Mutational analysis of a minibinder against an acyl-CoA thioesterase

The target is an acyl-CoA thioesterase from Variovorax boronicumulans: MISSMETSDINQFNFTYRRNLELNFRDFDSFQHVNNGVYFLWFENARVNLSMEVLQIFKASALPITMANIGCQFLCPIKIGDCVWIEAGISKVSEKSFELTYRVHEKLNGLCAVGTSIQVYFDHQTGRSSIFPTEVKNQLLHHSALKKRIK

The starting design is a 65-residue minibinder: MKNRGYKQKVFQKFAPDEEEARKYAKDAFEYYKKKGSDVRARVQKLDNPPGEFKYVVIVRARKRR

Co-folded model of the target and the binder:
């Protein structure tokens, strides 16, 4: 897990989720760069919306998942006035978890951040994780962003 | 304008108890220290955890220039 927090080659994925990001004055720190915490909020939005679409669940509180891990590699700061967007996709599906990969792009500098998160199948009433029901795993696999061919 | 080689990694790992969290924090600290990174790792208890994950490990690793 620790070694997997290094930047991986994300060119092997065809991301299925894309949104422009709006920058608010509250997003910037005293150095006029976007706060690290804001990136995780962008990831959270993408994770929830993508998961709702994939699992065809129309209320975020009904999502049967919880996050076990999240990380971000910051490559280039984002400043006031920048044009930015996020891509996200399912990059791996396992028996009880799936991985999302995120890319944050800025128009002039290109790729500014790479994120990953691991979500586990989770019963919010019991507070316990388990393996995916077959139908849930199949929905996740069907929507995987992994390209057919890896160089 | 090109990417500037700004290299920082921040991640959070959720854990069910303090002992597991502190072990992970120590392992992460040692891992990034070996790689020559300026690393900080801390454990934080969650006030209102959503279940079994009562702790979060927060790691920040920055490559030295």
């Amino acid at each position: 897990m620790i070694s997997s927090m290094e930047t991986s080659d994300i060119n092997q994925f065809n991301f299925t989720y894309r949104r422009n990001l709006e920058l608010n004055f509250r997003d910037f720190d005293s150095f006029q760069h976007v706060n690290n915490g804001v990136y995780f909020l962008w990831f959270e939005n993408a994770r929830v919306n993508l998961s709702m679409e994939v699992l065809q669940i129309f209320k975020a509180s009904a999502l049967p998942i919880t996050m076990a891990n999240i990380g971000c590699q910051f490559l280039c700061p984002i400043k006031i006035g920048d044009c930015v967007w996020i891509e996200a996709g399912i990059s791996k599906v396992s028996e009880k978890s799936f991985e999302l990969t995120y890319r944050v792009h800025e128009k002039l500098n290109g790729l500014c951040a790479v994120g990953t998160s691991i979500q586990v199948y989770f019963d919010h009433q019991t507070g316990r994780s388990s393996i995916f029901p077959t139908e849930v795993k199949n929905q996740l696999l069907h929507h995987s962003a992994l390209k057919k061919r890896i160089k | 304008m090109k990417n500037r080689g700004y290299k920082q990694k921040v991640f959070q790992k959720f854990a069910p108890d303090e002992e597991e969290a502190r072990k992970y924090a120590k392992d992460a600290f040692e891992y990034y220290k070996k790689k020559g990174s300026d690393v900080r790792a801390r454990v934080q208890k969650l006030d209102n955890p959503p279940g079994e994950f009562k702790y979060v490990v927060i790691v920040r690793a920055r490559k030295r220039r």

All structures and binding effects described here are computed predictions, and none has been measured.

Round 1 introduces K7R+D27E into the binder. K7, on the first strand, only grazes target F74, and D27, on the first helix, is similarly marginal to target I2. Predicted binding is essentially unchanged, and the starting design remains the current lead. The variant cannot be placed reliably on the target, so its contacts are unknown. Both mutations conserve charge at the fringe of the interface, which may explain the lack of effect.

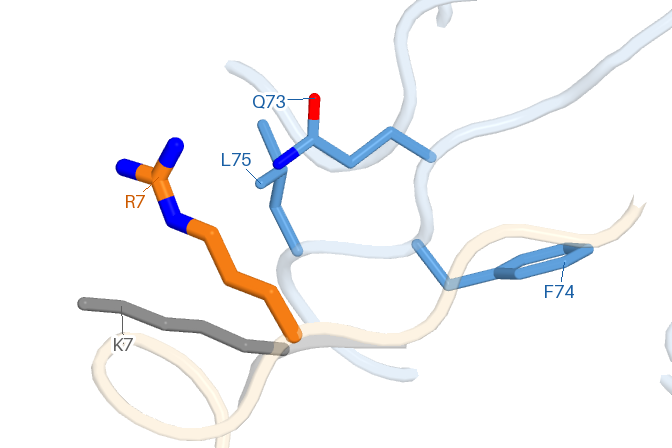
K7R beside target Q73, F74 and L75, with the old side chain in gray, the new one in orange and target residues in blue. In every panel, a dashed line is a polar contact in that particular model; the text goes by what most predictions agree on, which may be fewer bonds.

Round 2 tests Y6S+Y31W. Strand residue Y6 lies against target F74, L75, C76 and P77, while helix residue Y31 contacts target I2. The variant is predicted to bind worse and is dropped. Its position on the target is again uncertain. Serine may give up useful aromatic surface, or tryptophan may be too bulky, but neither explanation can be confirmed.

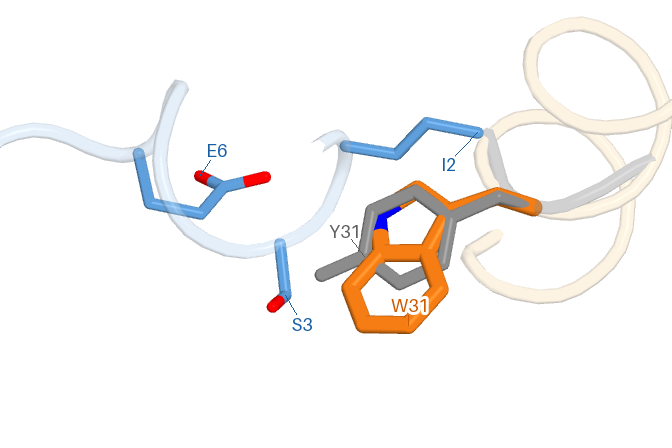
Y31W, with the variant superimposed on the earlier design's pose, near target I2, S3 and E6.

Round 3 makes V10I+F11R in the first strand. V10 contacts target F40 and F74 and forms a backbone hydrogen bond with C72, while F11 rests against target M5 and G71. Predicted affinity rises sharply, and the variant becomes the current lead. I10 keeps the valine's contacts and also reaches target N36. R11 retains M5 and G71, adds contact with N69 and I70, and hydrogen-bonds to N69 and T116. Arginine plausibly suits this partly polar surface because its long chain can lie along the target and still donate hydrogen bonds, although this round does not separate the two mutations.

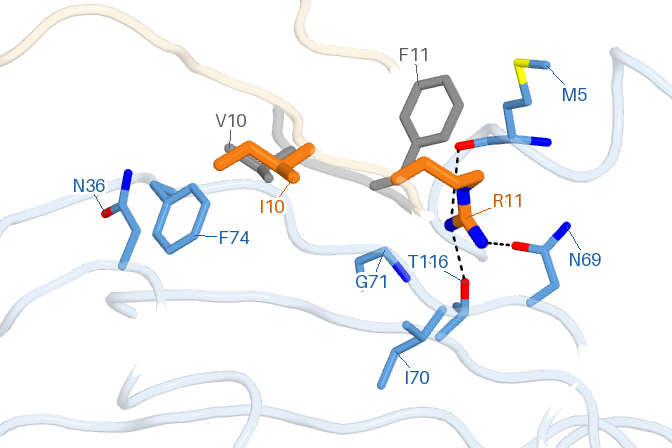
V10I and F11R with target M5, N36, N69, I70, G71, F74 and T116.

Round 4 applies K9S+E52P. K9 forms a salt bridge with target E6 and contacts Q73. Loop residue E52 hydrogen-bonds to target G127 and S129 and lies against R128. The pair is predicted to boost binding and is carried forward. S9 only skims target C72, Q73 and F74, while P52 settles against T66 and F122. Binder F53 moves from target T66, V120 and F122 to A68, and binder Q12 gains contact with target I70. A stiffer loop with nonpolar contacts may outweigh the lost polar interactions, which are often worth little when exposed to water.

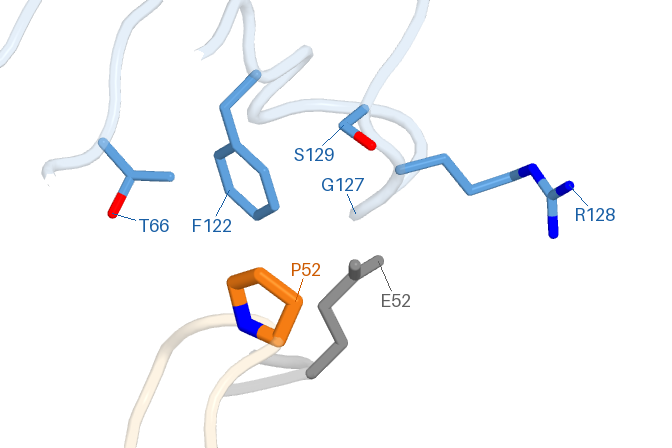
E52P with target T66, F122, G127, R128 and S129.

Round 5 examines Q8Y+I10N. Q8 lies against target F74 and pairs with its backbone, and I10 contacts target N36, F40 and F74. Predicted affinity falls steeply, so the current lead is kept. Y8 reproduces the glutamine's contacts, and binder F53 regains target T66. N10 keeps the backbone bond to target C72 and the contact with F40 but loses N36 and F74. A polar amide beside these aromatic rings is the likelier cause, though Y8 may contribute.

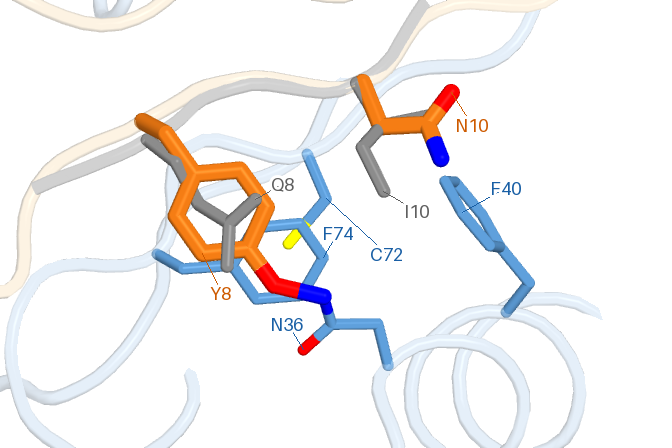
Q8Y and I10N with target N36, F40, C72 and F74.

Round 6 combines K7I+S9E. Both original residues make only glancing contact, K7 with target F74 and L75, and S9 with target C72, Q73 and F74. Predicted binding is improved, and this variant takes over as the current lead. I7 and E9 both lie against target Q73, and E9 also reaches M5. Elsewhere, binder R65 gains a hydrogen bond to the backbone of target L75, while binder Y6 loses target C76 and P77. Fuller coverage of Q73 may account for the gain, as may isoleucine's preference for strands.

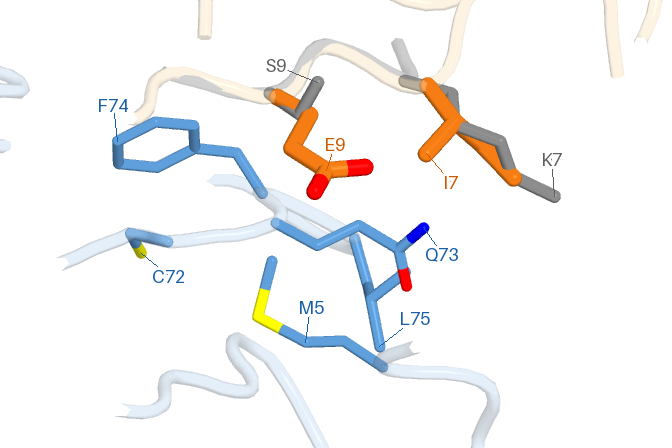
K7I and S9E with target M5, C72, Q73, F74 and L75.

Round 7 alters two loop residues with M1V+F53I. Binder M1 hydrogen-bonds through its backbone to target H33, and F53 contacts target A68. Predicted affinity decreases, and the mutations are discarded. Neither new residue holds a stable contact. Binder P52 also leaves target T66 and F122, although binder Y24 gains a hydrogen bond to target N69. The aromatic ring at 53 may help seat the whole loop.

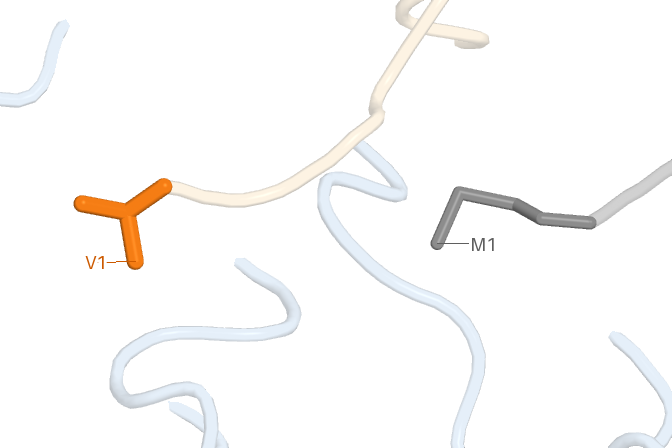
M1V, with the old binder superimposed on the new pose and no target residue near enough to draw.

Round 8 tests E9I+P52T. E9 contacts target M5 and Q73, and P52 sits against target T66 and F122. This variant is predicted to bind much worse and is not retained. The binder shifts on the target, with I9 keeping only Q73 and T52 merely brushing G127. Binder F53 loses target A68, and binder R65 loses its bond to target L75. Removing proline may release the loop, but the shift makes individual effects hard to assign.

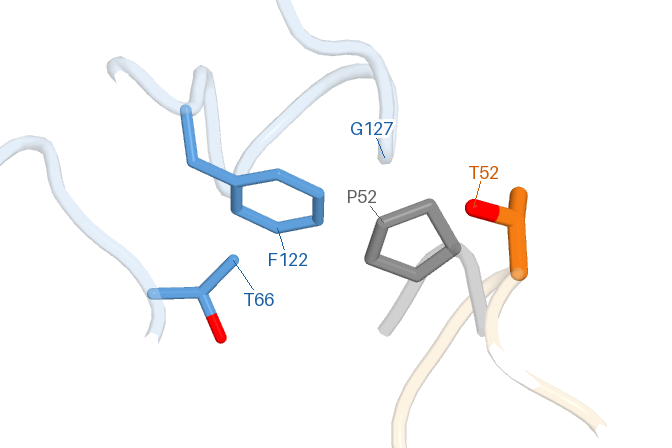
P52T with target T66, F122 and G127.

Round 9 introduces R11L+A28S. R11 hydrogen-bonds to target N69 and T116 and runs along N69, I70 and G71, whereas helix residue A28 scarcely reaches target I2. The pair is predicted to diminish binding, and the current lead stands. L11 makes only slight contact with target I70 and G71, and S28 has no persistent partner. A new hydrogen bond from binder E9 to target Q73 does not compensate. Leucine lacks arginine's reach and donor groups, which probably explains the decline.

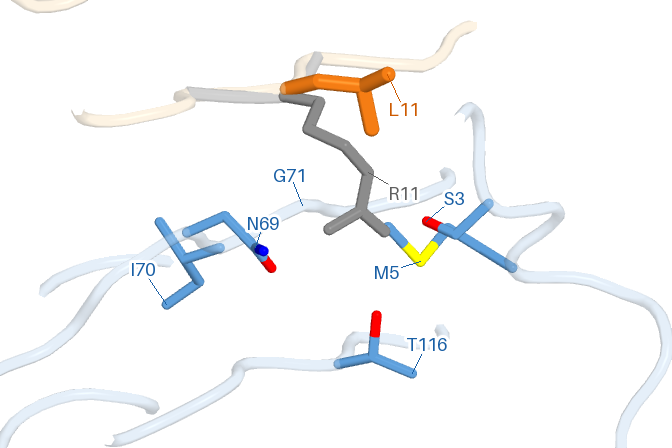
R11L with target S3, M5, N69, I70, G71 and T116.

Round 10 makes Y24L+R65I. Helix residue Y24 contacts target I2, and the terminal R65 bonds to the backbone of target L75. Predicted affinity stays about level, so the current lead is not replaced. Both interactions disappear, and binder R11 and K13 no longer lie against target N69. These contacts appear to contribute little.

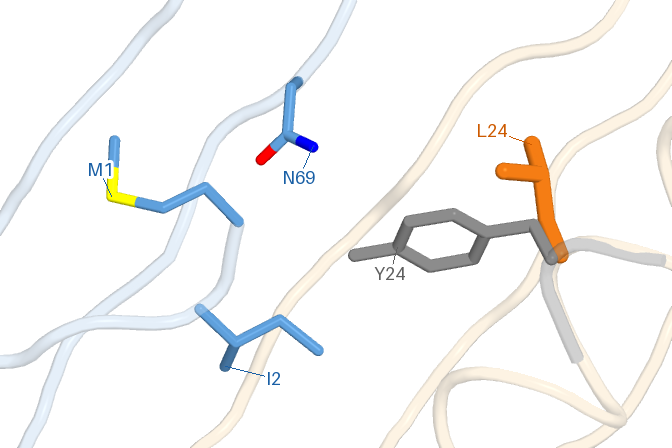
Y24L with target M1, I2 and N69.

Round 11 applies K2Y+K13V. Loop residue K2 has no lasting contact with the target, and strand residue K13 lies against target N69. Predicted binding is effectively unchanged, and neither mutation is adopted. Y2 reaches target F74 and P77, while V13 only grazes A68 and N69, and binder R11 loses its close fit against N69. The gain and losses may cancel, or all may be minor.

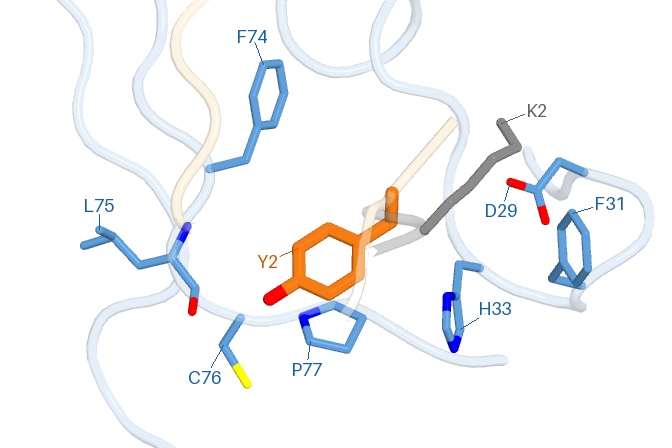
K2Y with target D29, F31, H33, F74, L75, C76 and P77.

Round 12 removes two positive charges with K35Q+R65Q. Helix residue K35 forms a salt bridge with target E6, and R65 bonds to the backbone of target L75. The variant is predicted to bind about as well as the current lead, which is kept. Neither glutamine engages the target consistently. As in round 10, the R65 bond seems dispensable, and the salt bridge may be too exposed to matter.

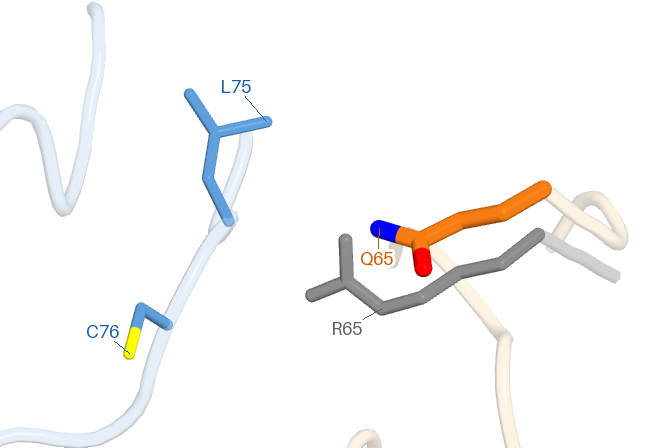
R65Q with target L75 and C76.

Round 13 examines I10T+F53Y. I10 contacts target N36, F40 and F74, and F53 contacts target A68. Predicted affinity falls, and the variant is set aside. T10 keeps F40, F74 and the backbone bond to C72 but loses N36. Y53 touches target T66 as well as A68, and binder Y24 gains a hydrogen bond to target N69. Each mutation adds a hydroxyl, and the one at position 10 may be poorly suited to its aromatic neighbours. A cost from Y53 cannot be excluded.

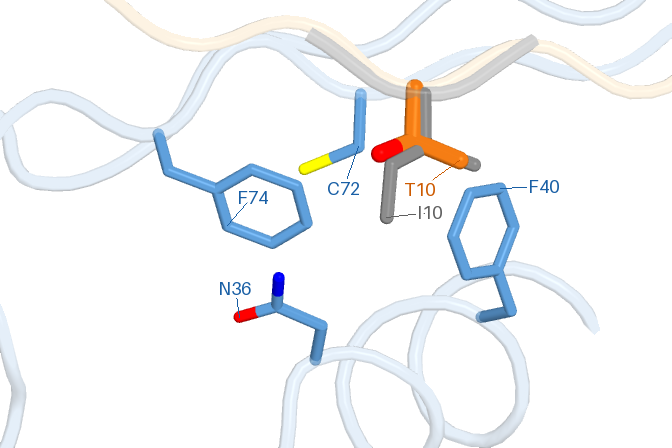
I10T with target N36, F40, C72 and F74.

Round 14 tests Q8D+I10V. Q8 contacts and pairs with target F74, and I10 spans target N36, F40 and F74. Predicted affinity holds roughly steady, leaving the current lead in place. D8 preserves the glutamine's interactions, and V10 loses only N36. Valine thus makes the same contacts as threonine, which suggests that nonpolar character matters more here than reaching N36. The result also points to F11R as the main source of the gain in round 3.

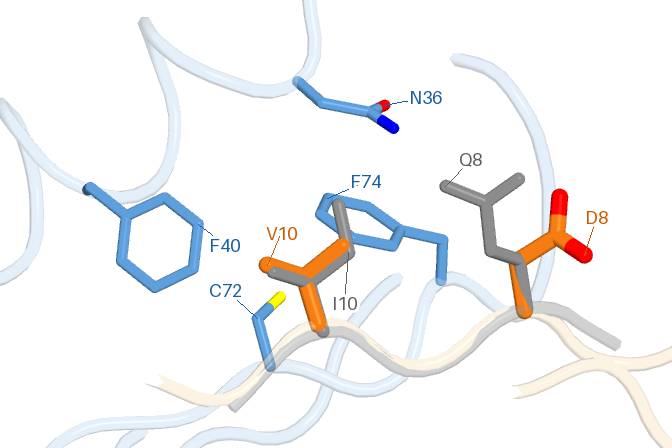
Q8D and I10V with target N36, F40, C72 and F74.

Round 15 combines M1Y+E9M. The backbone of binder M1 bonds to target H33, and E9 contacts target M5 and Q73. No clear change in binding is predicted, and the pair is not carried forward. Y1 makes no stable contact, M9 lightly touches target C72 and Q73, and binder Y32 picks up target M5. This tolerance suggests that F53I drove the decline in round 7 and P52T that in round 8, although different residues were tried at positions 1 and 9 in those rounds.

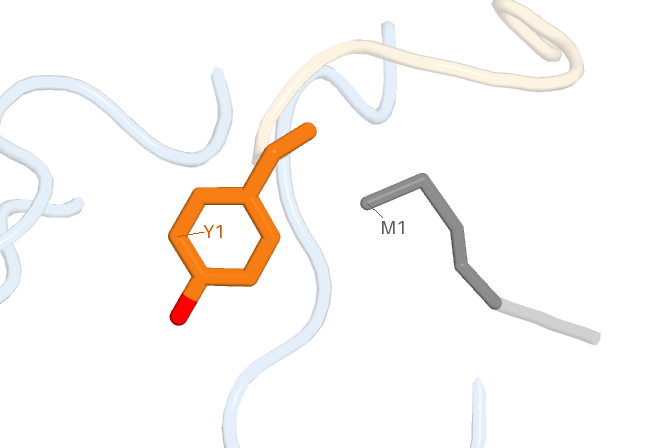
M1Y, with the old binder superimposed on the new pose and no target residue within drawing range.

Round 16 introduces Q8R+F14E. Q8 pairs with the backbone of target F74, while F14 pairs with that of target A68 and lies against M67 and A68. Predicted binding is greatly reduced, and the current lead is retained. The binder moves, and neither new residue keeps a stable contact. Binder K13, Y24 and P52 also lose target N69, I2 and T66, respectively. Placing a charge against the nonpolar M67 and A68 plausibly disrupts the strand pairing, though R8 may share responsibility.

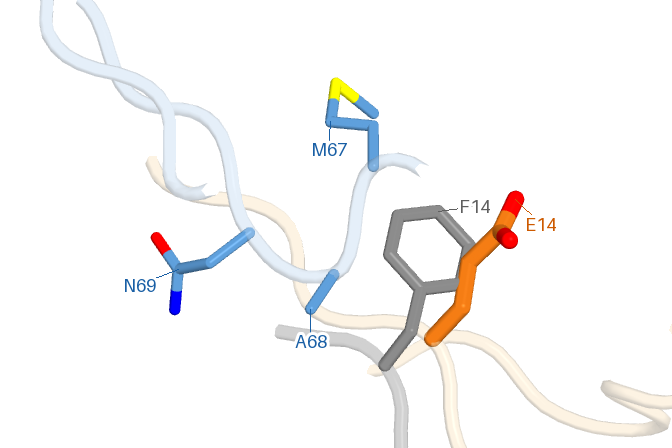
F14E with target M67, A68 and N69.

Round 17 makes M1G+Q12F. Binder M1 bonds to target H33, and Q12 forms a backbone hydrogen bond with target I70. Predicted binding is about the same, so the current lead stays. G1 loses the bond to H33, while F12 keeps the backbone pairing and adds contact with target F40 and I70. The contacts do not explain why the added nonpolar surface brings no net benefit.

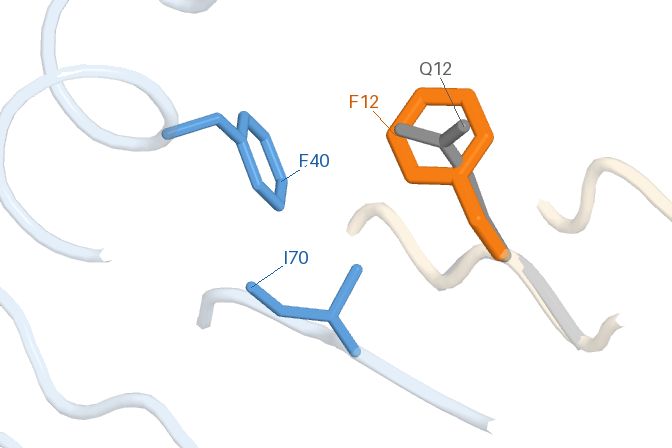
Q12F with target F40 and I70.

The best design overall is the one from round 6, which differs from the start by K7I+K9E+V10I+F11R+E52P. It is predicted to bind far better than the starting design, and its interface is modelled with confidence.

Its sequence is: MKNRGYIQEIRQKFAPDEEEARKYAKDAFEYYKKKGSDVRARVQKLDNPPGPFKYVVIVRARKRR

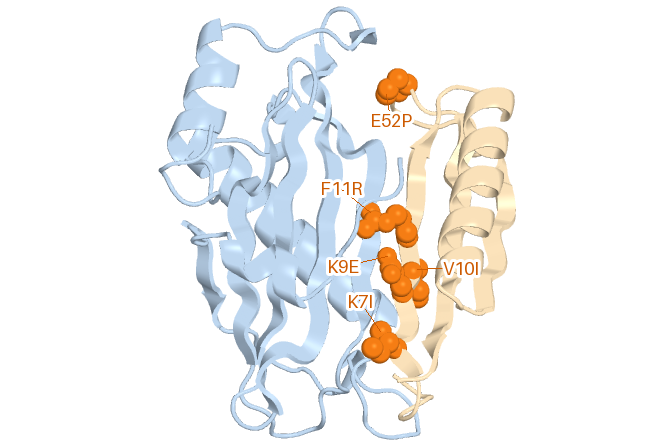
The final complex, with the target in pale blue, the binder in pale orange and side chains that differ from the start as orange spheres.

The predictions favor a binder strand that pairs with the target's own strand, with binder positions 8, 10, 12 and 14 bonded to the backbones of target F74, C72, I70 and A68. Because mutations were tested in pairs, the side-chain preferences are inferences. Position 10 favors isoleucine or valine against target F40 and F74, position 11 an arginine that reaches target N69 and T116, and position 14 a phenylalanine over target M67 and A68. In the loop, proline at 52 and phenylalanine at 53 are favored against target T66, F122 and A68. Isoleucine at 7 and glutamate at 9 are favored together around target Q73, although methionine also serves at 9.

Binder positions 1, 2, 12, 13, 24, 35 and 65 appear tolerant, and the peripheral hydrogen bonds and salt bridge add little predicted affinity. The predictions argue against polar residues at 10, leucine at 11, a negative charge at 14 and replacement of either P52 or F53.